# Substitutions in an antibody Fv against a glutaredoxin family protein

The target was a glutaredoxin family protein from sulfur-oxidizing symbionts: MVRLEFYYREGCHLCESMWHELGDYRSRNNLEFSCIDISRDESLETRYGDMVPVLAHGERVIGNYFLDPELLDAFLVNPD

The starting binder was an antibody Fv: VH: QVQLVQSGGGVVQPGRSLKLSCLASGYNLDSYVINWVKQRPGRGLEWIGRIIVAKNKIHYNQDFKDRFTISRDKSKNTLYLQMNSLRPEDTAVYYCARQFIVHLKDWGQGTLVTVSS VL: DIQMTQSPSTLSASVGDRVTITCKASENIDTAASWYQQKPGKAPKLLIYGASLLKTGVPSRFSGSGSGTDFTLTISSLQPDDFATYYCGQIDDDWNTFGQGTKVEVK

Here is the predicted structure of the unmutated complex.
């Protein structure tokens, strides 16, 4: 079970698009996603504010702005 | 800003069919996920299903799957709820609502359907 | 599917009262809980998303809290405009579920 964080902001069109594109990944039995709106979290706004949407695993950023399936698939081969 | 304008309700007899419309305005319809929600008089909210417009993928509450069909007309920016074999317990207000990520951000005004002899 | 169990079903309160409504999810949903307000004859409106984030334009007397399975909506000082029915909700890839609703009535 691999847990990924999806960082977004309310009203973010790129965030909406990436979330939709992640649909096939979200249907997989070995993946879980946490949806985290970065608004009003000063630490997350500092770290990710100019980067949303961000797909991450812990402190490791897998990608941002647009989903790159090749990068995500490569990460999922060896998530540690 | 997203607006959802609903239409198509009315009074129908049991066994008949009715098609509800939800006209979406604002941003590109392909980016939308539209949910349909039922509310019987004096009752709570009940989810019917959703359409992920970009993928033309539809998910249903199993309680409605046999009689209700969700569809779209991309050329008119319109989502539909086709309701067949209507029963008195289908008497309700029906809402369409736009999902943003994991919450229902924008709601239509609702359409009343009354199923009565 | 994930069940949302809301309480109380009805709450009698006076203007100025602190009102608290709770919602329990049958599974861990992190902070992905939402709260909706509905007045008679009107569509629901989103008040709070992400458990604690106020939608733009929602008065600051509304607040939300919780994570995991236990969530709370609080109205710090009830106003006449706040007499309504409140629903919690959650969305996952399989289902969209709502709490049963809490009707906040004039005492």

Residues are numbered sequentially along each chain, not by an antibody scheme. All structures and binding outcomes here were model predictions, and experiments might show something different.

## The site

The heavy-chain CDR3 loop lay at the center of the starting interface. Its Phe100 covered target Tyr8, Glu10, Gly11, Cys12 and Glu16, while its Ile101 rested against target Tyr8, Trp19 and Cys35. In the same loop, Arg98 paired with target Glu16, and His103 and Lys105 engaged target Glu10. The other heavy-chain CDRs met the target helix carrying His13 and His20, while light-chain Asp30 and Asp93 formed salt bridges with target Arg3 and Arg26, respectively.

Each mutant was built from and compared with the current lead, initially this starting design.

## Heavy-chain F100A + I101H + light-chain L53Y

This mutant was expected to be a much weaker binder. Heavy-chain Phe100 and Ile101 had both contacted target Tyr8, and light-chain Leu53 in CDR2 had leaned on target Asp37 and Arg40. No reliable binding geometry emerged. Loss of central hydrophobic surface was a plausible cause, though the substitutions could not be separated.

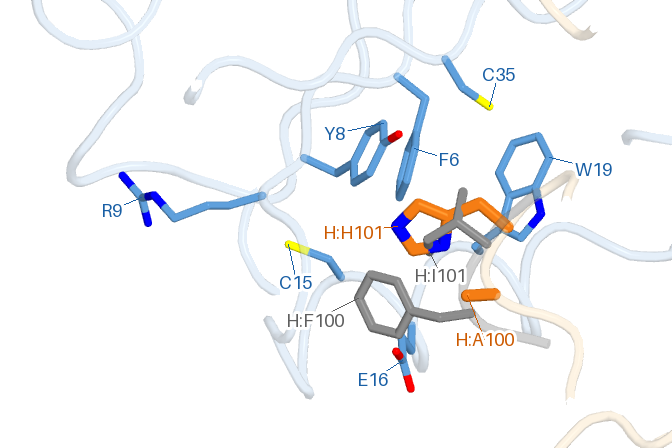
Heavy-chain F100A + I101H near target Tyr8, Glu16 and Trp19, with old side chains gray, new ones orange and target residues blue. Throughout, dashed lines are the polar contacts of just the one model drawn; the discussion ignores those that don't recur across predictions.

## Heavy-chain Q99H

Predicted binding was about unchanged by Q99H, which was not kept. In heavy-chain CDR3, Gln99 had only grazed target Glu16, whereas histidine lay against target His20 and hydrogen-bonded to it through the binder's backbone. However, heavy-chain Ser31 and Lys55 lost their hydrogen bonds to that same residue, so gains and losses may have canceled.

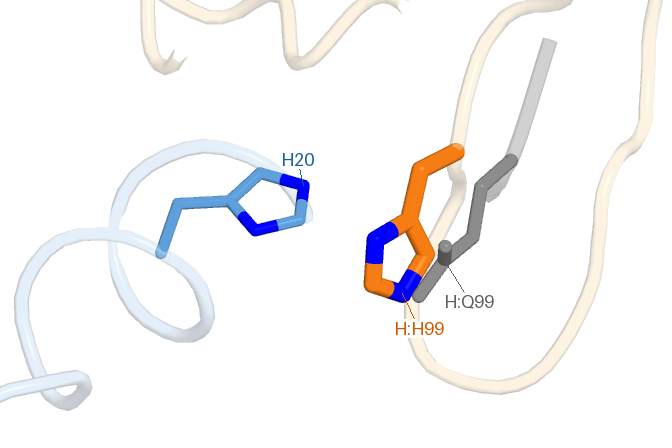
Heavy-chain Q99H beside target His20.

## Light-chain D30V

The D30V mutant was a poorer predicted binder. Light-chain Asp30, in CDR1, had made a salt bridge with target Arg3 and a hydrogen bond with target Ser34. Valine's nonpolar side chain could supply neither and scarcely reached those residues, suggesting that this patch rewarded polar complementarity.

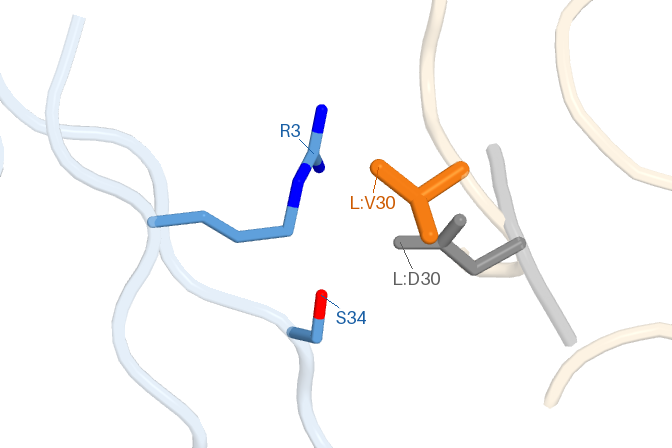
Light-chain D30V with target Arg3 and Ser34.

## Heavy-chain I34M + K105Y + light-chain D30G

Together, these substitutions were computed to be strongly unfavorable. They removed the charges that had linked heavy-chain Lys105 to target Glu10 and light-chain Asp30 to target Arg3. Heavy-chain Ile34 in CDR1 had made no lasting target contact. The lost salt bridges probably mattered, but the modelled complex was too uncertain to inspect.

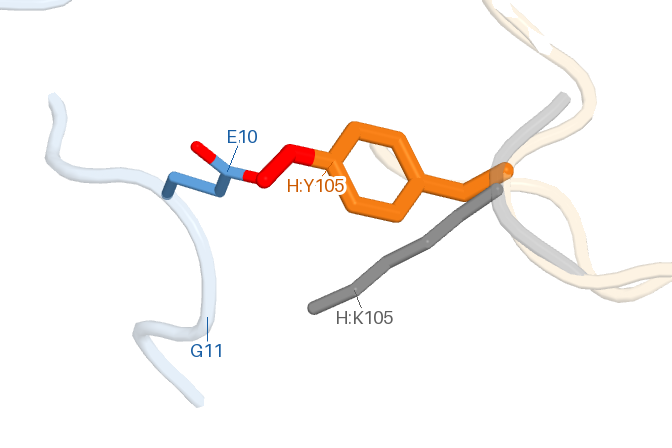
Heavy-chain K105Y near target Glu10 and Gly11.

## Heavy-chain I101W

I101W alone gave a far poorer predicted binder. Heavy-chain Ile101 had nestled among target Tyr8, Trp19 and Cys35, with its backbone hydrogen-bonded to that tryptophan. The mutant could not be placed with confidence. Since the replacement was also hydrophobic, its bulk or shape was the likely problem.

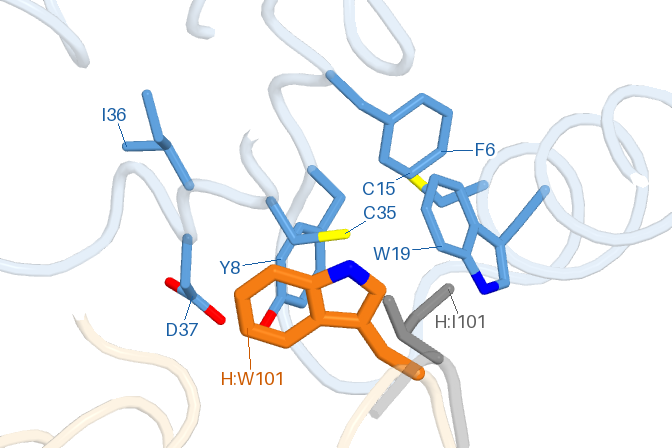
Heavy-chain I101W laid onto the earlier design's pose, among target Tyr8, Trp19 and Cys35.

## Heavy-chain S31Y + V33N

A much weaker binder was expected from this CDR1 pair. Heavy-chain Ser31 had hydrogen-bonded through its backbone to target His20, and heavy-chain Val33 had rested against the same residue. Added bulk or altered polarity may have disturbed this arrangement, but without a dependable structure, neither substitution could be singled out.

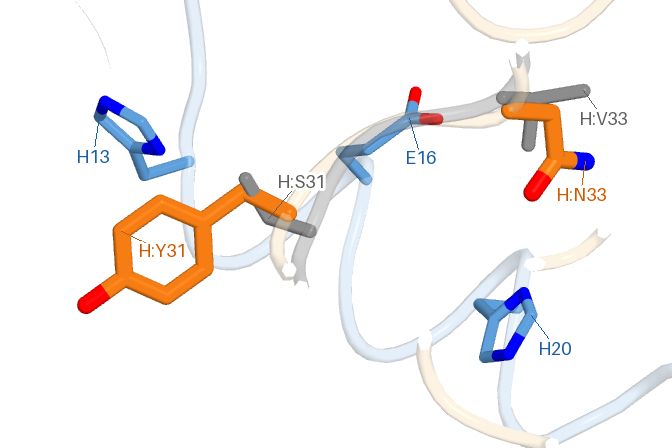
Heavy-chain S31Y + V33N with target His13, Glu16 and His20.

## Heavy-chain F100N + light-chain D30S + D93N

This combination was computed to be highly unfavorable. It removed the heavy-chain ring covering the target loop around Gly11, along with the light-chain charges facing target Arg3 and Arg26. The model settled on no convincing orientation. Small neutral polar residues presumably replaced neither the aromatic packing nor the salt bridges.

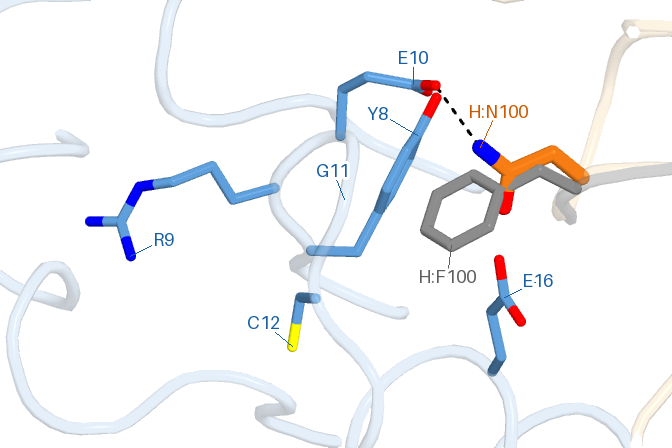
Heavy-chain F100N beside target Tyr8 through Cys12 and Glu16.

## Heavy-chain K55Y + K105D + light-chain D30V

The result was a poorer predicted binder. In heavy-chain CDR2, Tyr55 traded a hydrogen bond to the backbone of target His20 for packing against target His20 and Glu21. Heavy-chain Asp105 put a negative charge beside target Glu10, where lysine had formed a salt bridge, and light-chain Val30 again lacked aspartate's polar contacts.

Light-chain Lys55 picked up a salt bridge with target Glu10, while heavy-chain Tyr27 left target His13. Because D30V was unfavorable alone, the cost of the like-charge pairing remained uncertain.

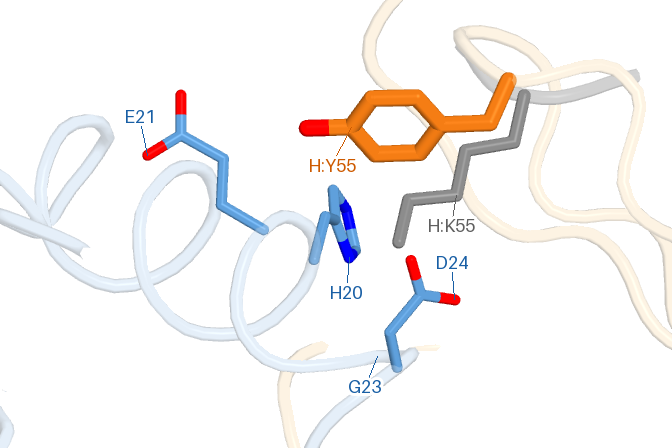
Heavy-chain K55Y near target His20, Glu21 and Asp24.

## Heavy-chain S31M + V33M + I101Y

This mutant was expected to be a far weaker binder. Larger side chains replaced the CDR1 residues at target His20 and the isoleucine at target Trp19, and no trustworthy complex was obtained. Crowding at heavy-chain position 101 would fit the I101W result, although the methionines may also have contributed.

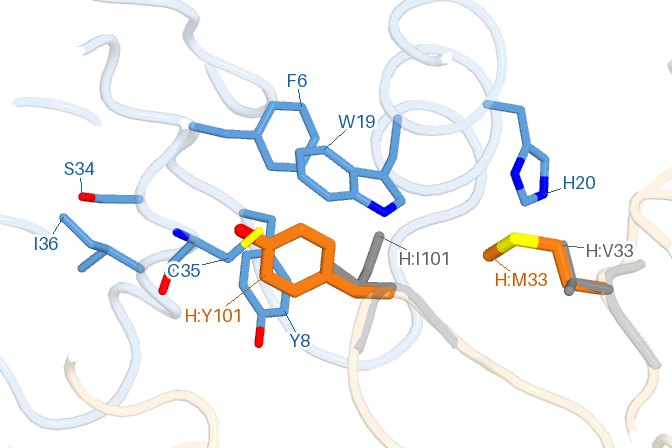
Heavy-chain V33M + I101Y laid onto the earlier design's pose, near target Tyr8, Trp19 and His20.

## Heavy-chain R98K + F100W + light-chain L54I

These conservative substitutions were computed to be strongly unfavorable. Heavy-chain Lys98 preserved the salt bridge with target Glu16, and heavy-chain Trp100 kept most of phenylalanine's contacts but lost target Tyr8. Light-chain Ile54 gave up a marginal contact with target Arg40.

Hydrogen bonds also disappeared from heavy-chain Ser31 and Lys55 to target His20, and from heavy-chain His103 to target Glu10. Chemically similar replacements had apparently shifted the fit beyond their own positions.

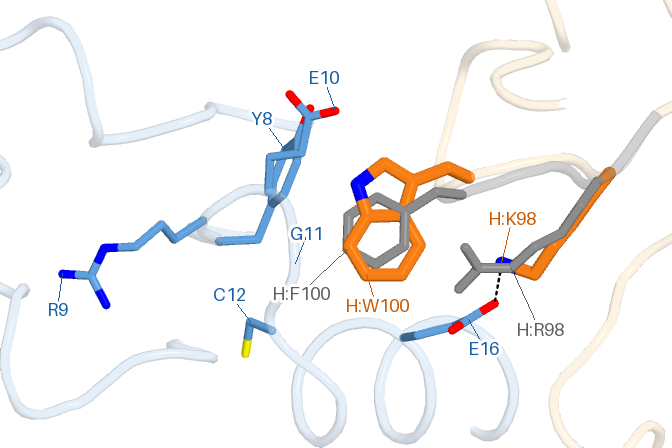
Heavy-chain R98K + F100W with target Tyr8, Glu10 and Glu16.

## Heavy-chain S31K

S31K produced a better predicted binder, which became the current lead. The backbone hydrogen bond from heavy-chain Ser31 to target His20 was lost, and lysine only brushed target Glu16 and His20. These contacts did not explain the gain, though longer-range attraction to the target's glutamates was one possibility.

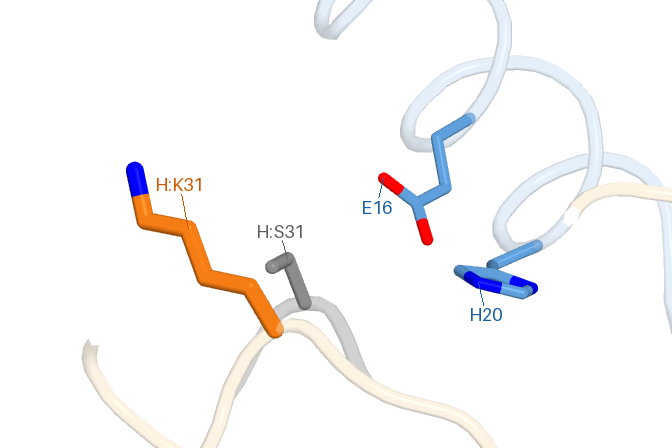
Heavy-chain S31K near target Glu16 and His20.

## Heavy-chain V33T + H103R + light-chain D92Y

Built on S31K, this mutant was expected to be a stronger binder and became the current lead. Heavy-chain Thr33, similar in shape to valine, stayed against target His20 and added a hydrogen bond to it. Heavy-chain Arg103 replaced histidine's hydrogen bond to target Glu10 with a salt bridge and also hydrogen-bonded to target Tyr8. In light-chain CDR3, where Asp92 had lacked a persistent contact, Tyr92 lay against target Phe33, hydrogen-bonded to its backbone, and used its own backbone to bond with target Arg26.

Elsewhere, heavy-chain Lys31 and Tyr32 gained packing against target His13, as did heavy-chain Lys55 against target Glu21. Packing was lost between heavy-chain Ile101 and target Cys35, and from heavy-chain Lys105 and light-chain Tyr49 to target Glu10. Each substitution added plausible interactions, so none could take sole credit.

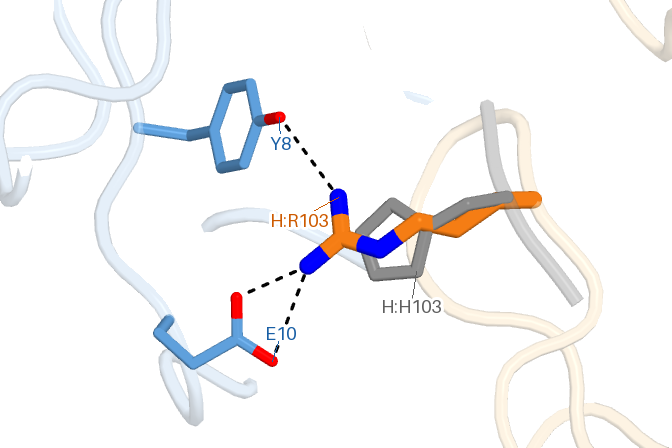
Heavy-chain H103R with target Tyr8 and Glu10.

## Heavy-chain R98N + light-chain D30W

This pair gave a much poorer predicted binder than the current lead. Heavy-chain Asn98 lost the salt bridge with target Glu16, although heavy-chain Thr33 and Ile101 gained hydrogen bonds to that glutamate. Light-chain Trp30 spread over target Arg3 and Glu32 through Ser34 but lacked aspartate's salt bridge and hydrogen bond. Light-chain Asn28 also lost its hydrogen bond to target Glu32. Broader packing apparently could not compensate for the missing charge pairs.

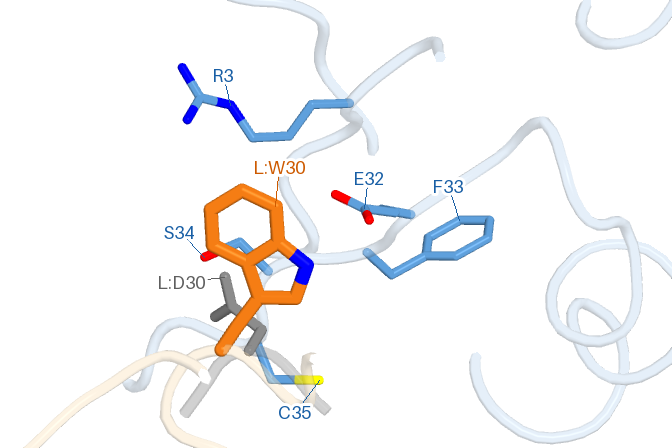
Light-chain D30W near target Arg3, Glu32, Phe33 and Ser34.

## Heavy-chain N28S + R103H + light-chain D94T

The combination was computed to be unfavorable. Restoring heavy-chain His103 exchanged arginine's interactions with target Tyr8 and Glu10 for a hydrogen bond to the latter, and light-chain Thr94 lost aspartate's salt bridge with target Arg26. Heavy-chain position 28 had no stable contact in either form.

Heavy-chain Lys57 gained a salt bridge with target Asp24, and light-chain Tyr92 settled against target Arg26, but contacts with target Glu21 and Glu32 were lost. The result was consistent with a benefit from heavy-chain Arg103, without isolating it.

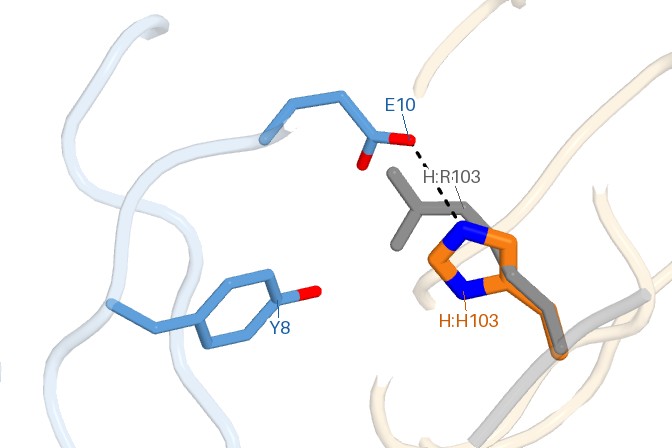
Heavy-chain R103H beside target Tyr8 and Glu10.

## Heavy-chain K55Y

On its own, K55Y was computed to be roughly neutral, and the current lead stayed. Heavy-chain Lys55 had touched target Ser17 and Glu21, forming a hydrogen bond and a salt bridge, respectively. Tyrosine lay against target Glu21 and hydrogen-bonded to it, suggesting that this position did not strictly require a charge.

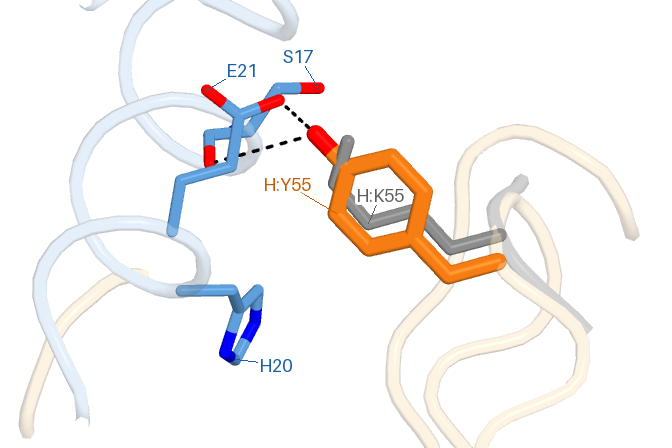
Heavy-chain K55Y with target Ser17, His20 and Glu21.

## Heavy-chain F100L + R103Y + light-chain Y92F

A far weaker binder was expected from these substitutions. They removed the heavy-chain ring spanning target Tyr8 through Cys12, the heavy-chain charge facing target Glu10, and the light-chain hydroxyl that had probably bonded to the backbone of target Phe33. The mutant's placement was too doubtful to reveal new contacts, and any of these losses could have mattered.

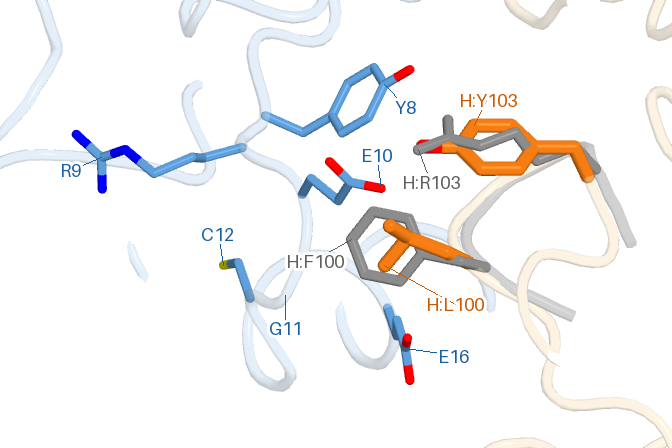
Heavy-chain F100L + R103Y near target Tyr8, Glu10 and Glu16.

## Light-chain N28G + T31N

This CDR1 mutant was a better predicted binder, and both substitutions were kept. Light-chain Thr31 had barely reached target Cys35, whereas asparagine hydrogen-bonded to its backbone. Light-chain Gly28 gave up a hydrogen bond to target Glu32, and light-chain Asp30 came up against that glutamate despite their like charges. The new bond, perhaps helped by glycine's flexibility, may have outweighed those costs, but neither substitution was tested alone.

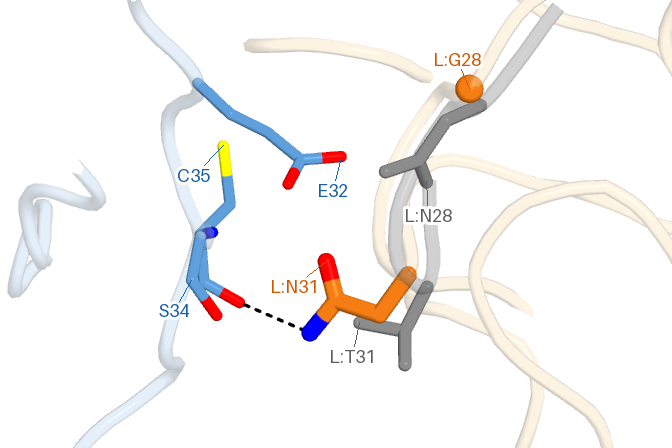
Light-chain N28G + T31N with target Glu32, Ser34 and Cys35.

## The final design

The best design carried heavy-chain S31K + V33T + H103R and light-chain N28G + T31N + D92Y. It was a far better predicted binder than the starting Fv, with a confidently modelled interface.

Its sequence was: VH: QVQLVQSGGGVVQPGRSLKLSCLASGYNLDKYTINWVKQRPGRGLEWIGRIIVAKNKIHYNQDFKDRFTISRDKSKNTLYLQMNSLRPEDTAVYYCARQFIVRLKDWGQGTLVTVSS VL: DIQMTQSPSTLSASVGDRVTITCKASEGIDNAASWYQQKPGKAPKLLIYGASLLKTGVPSRFSGSGSGTDFTLTISSLQPDDFATYYCGQIYDDWNTFGQGTKVEVK

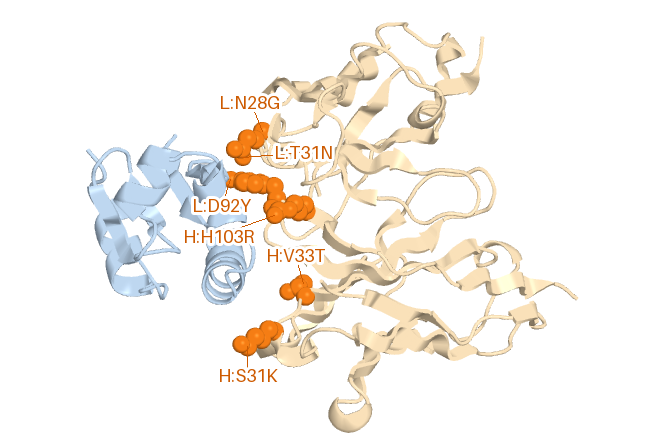
The whole final complex, with the target pale blue, the binder pale orange and side chains that differ from the start as orange spheres.

## What this target wants from a binder

The predictions favored a closely fitted hydrophobic center, with heavy-chain Phe100 over target Tyr8 and its adjoining loop, and heavy-chain Ile101 against target Tyr8 and Trp19. Every mutant altering either was computed to be strongly unfavorable, though only I101W was tested alone.

Around that center, they favored complementary charges: heavy-chain Arg98 facing target Glu16, heavy-chain Arg103 and Lys105 facing target Glu10, and light-chain Asp30 and Asp94 facing target Arg3 and Arg26. Lysine was also preferred to serine at heavy-chain position 31, while heavy-chain position 55 accepted lysine or tyrosine.

The favored combinations added hydrogen-bonding side chains: a compact heavy-chain Thr33 at target His20, and light-chain Tyr92 and Asn31 along the target strand's backbone at Phe33 and Cys35.

The predictions argued against bulky aromatics at heavy-chain position 101, replacing heavy-chain Phe100, and trading the salt bridges to target Arg3, Glu10 or Glu16 for neutral or like-charged side chains, even where packing increased.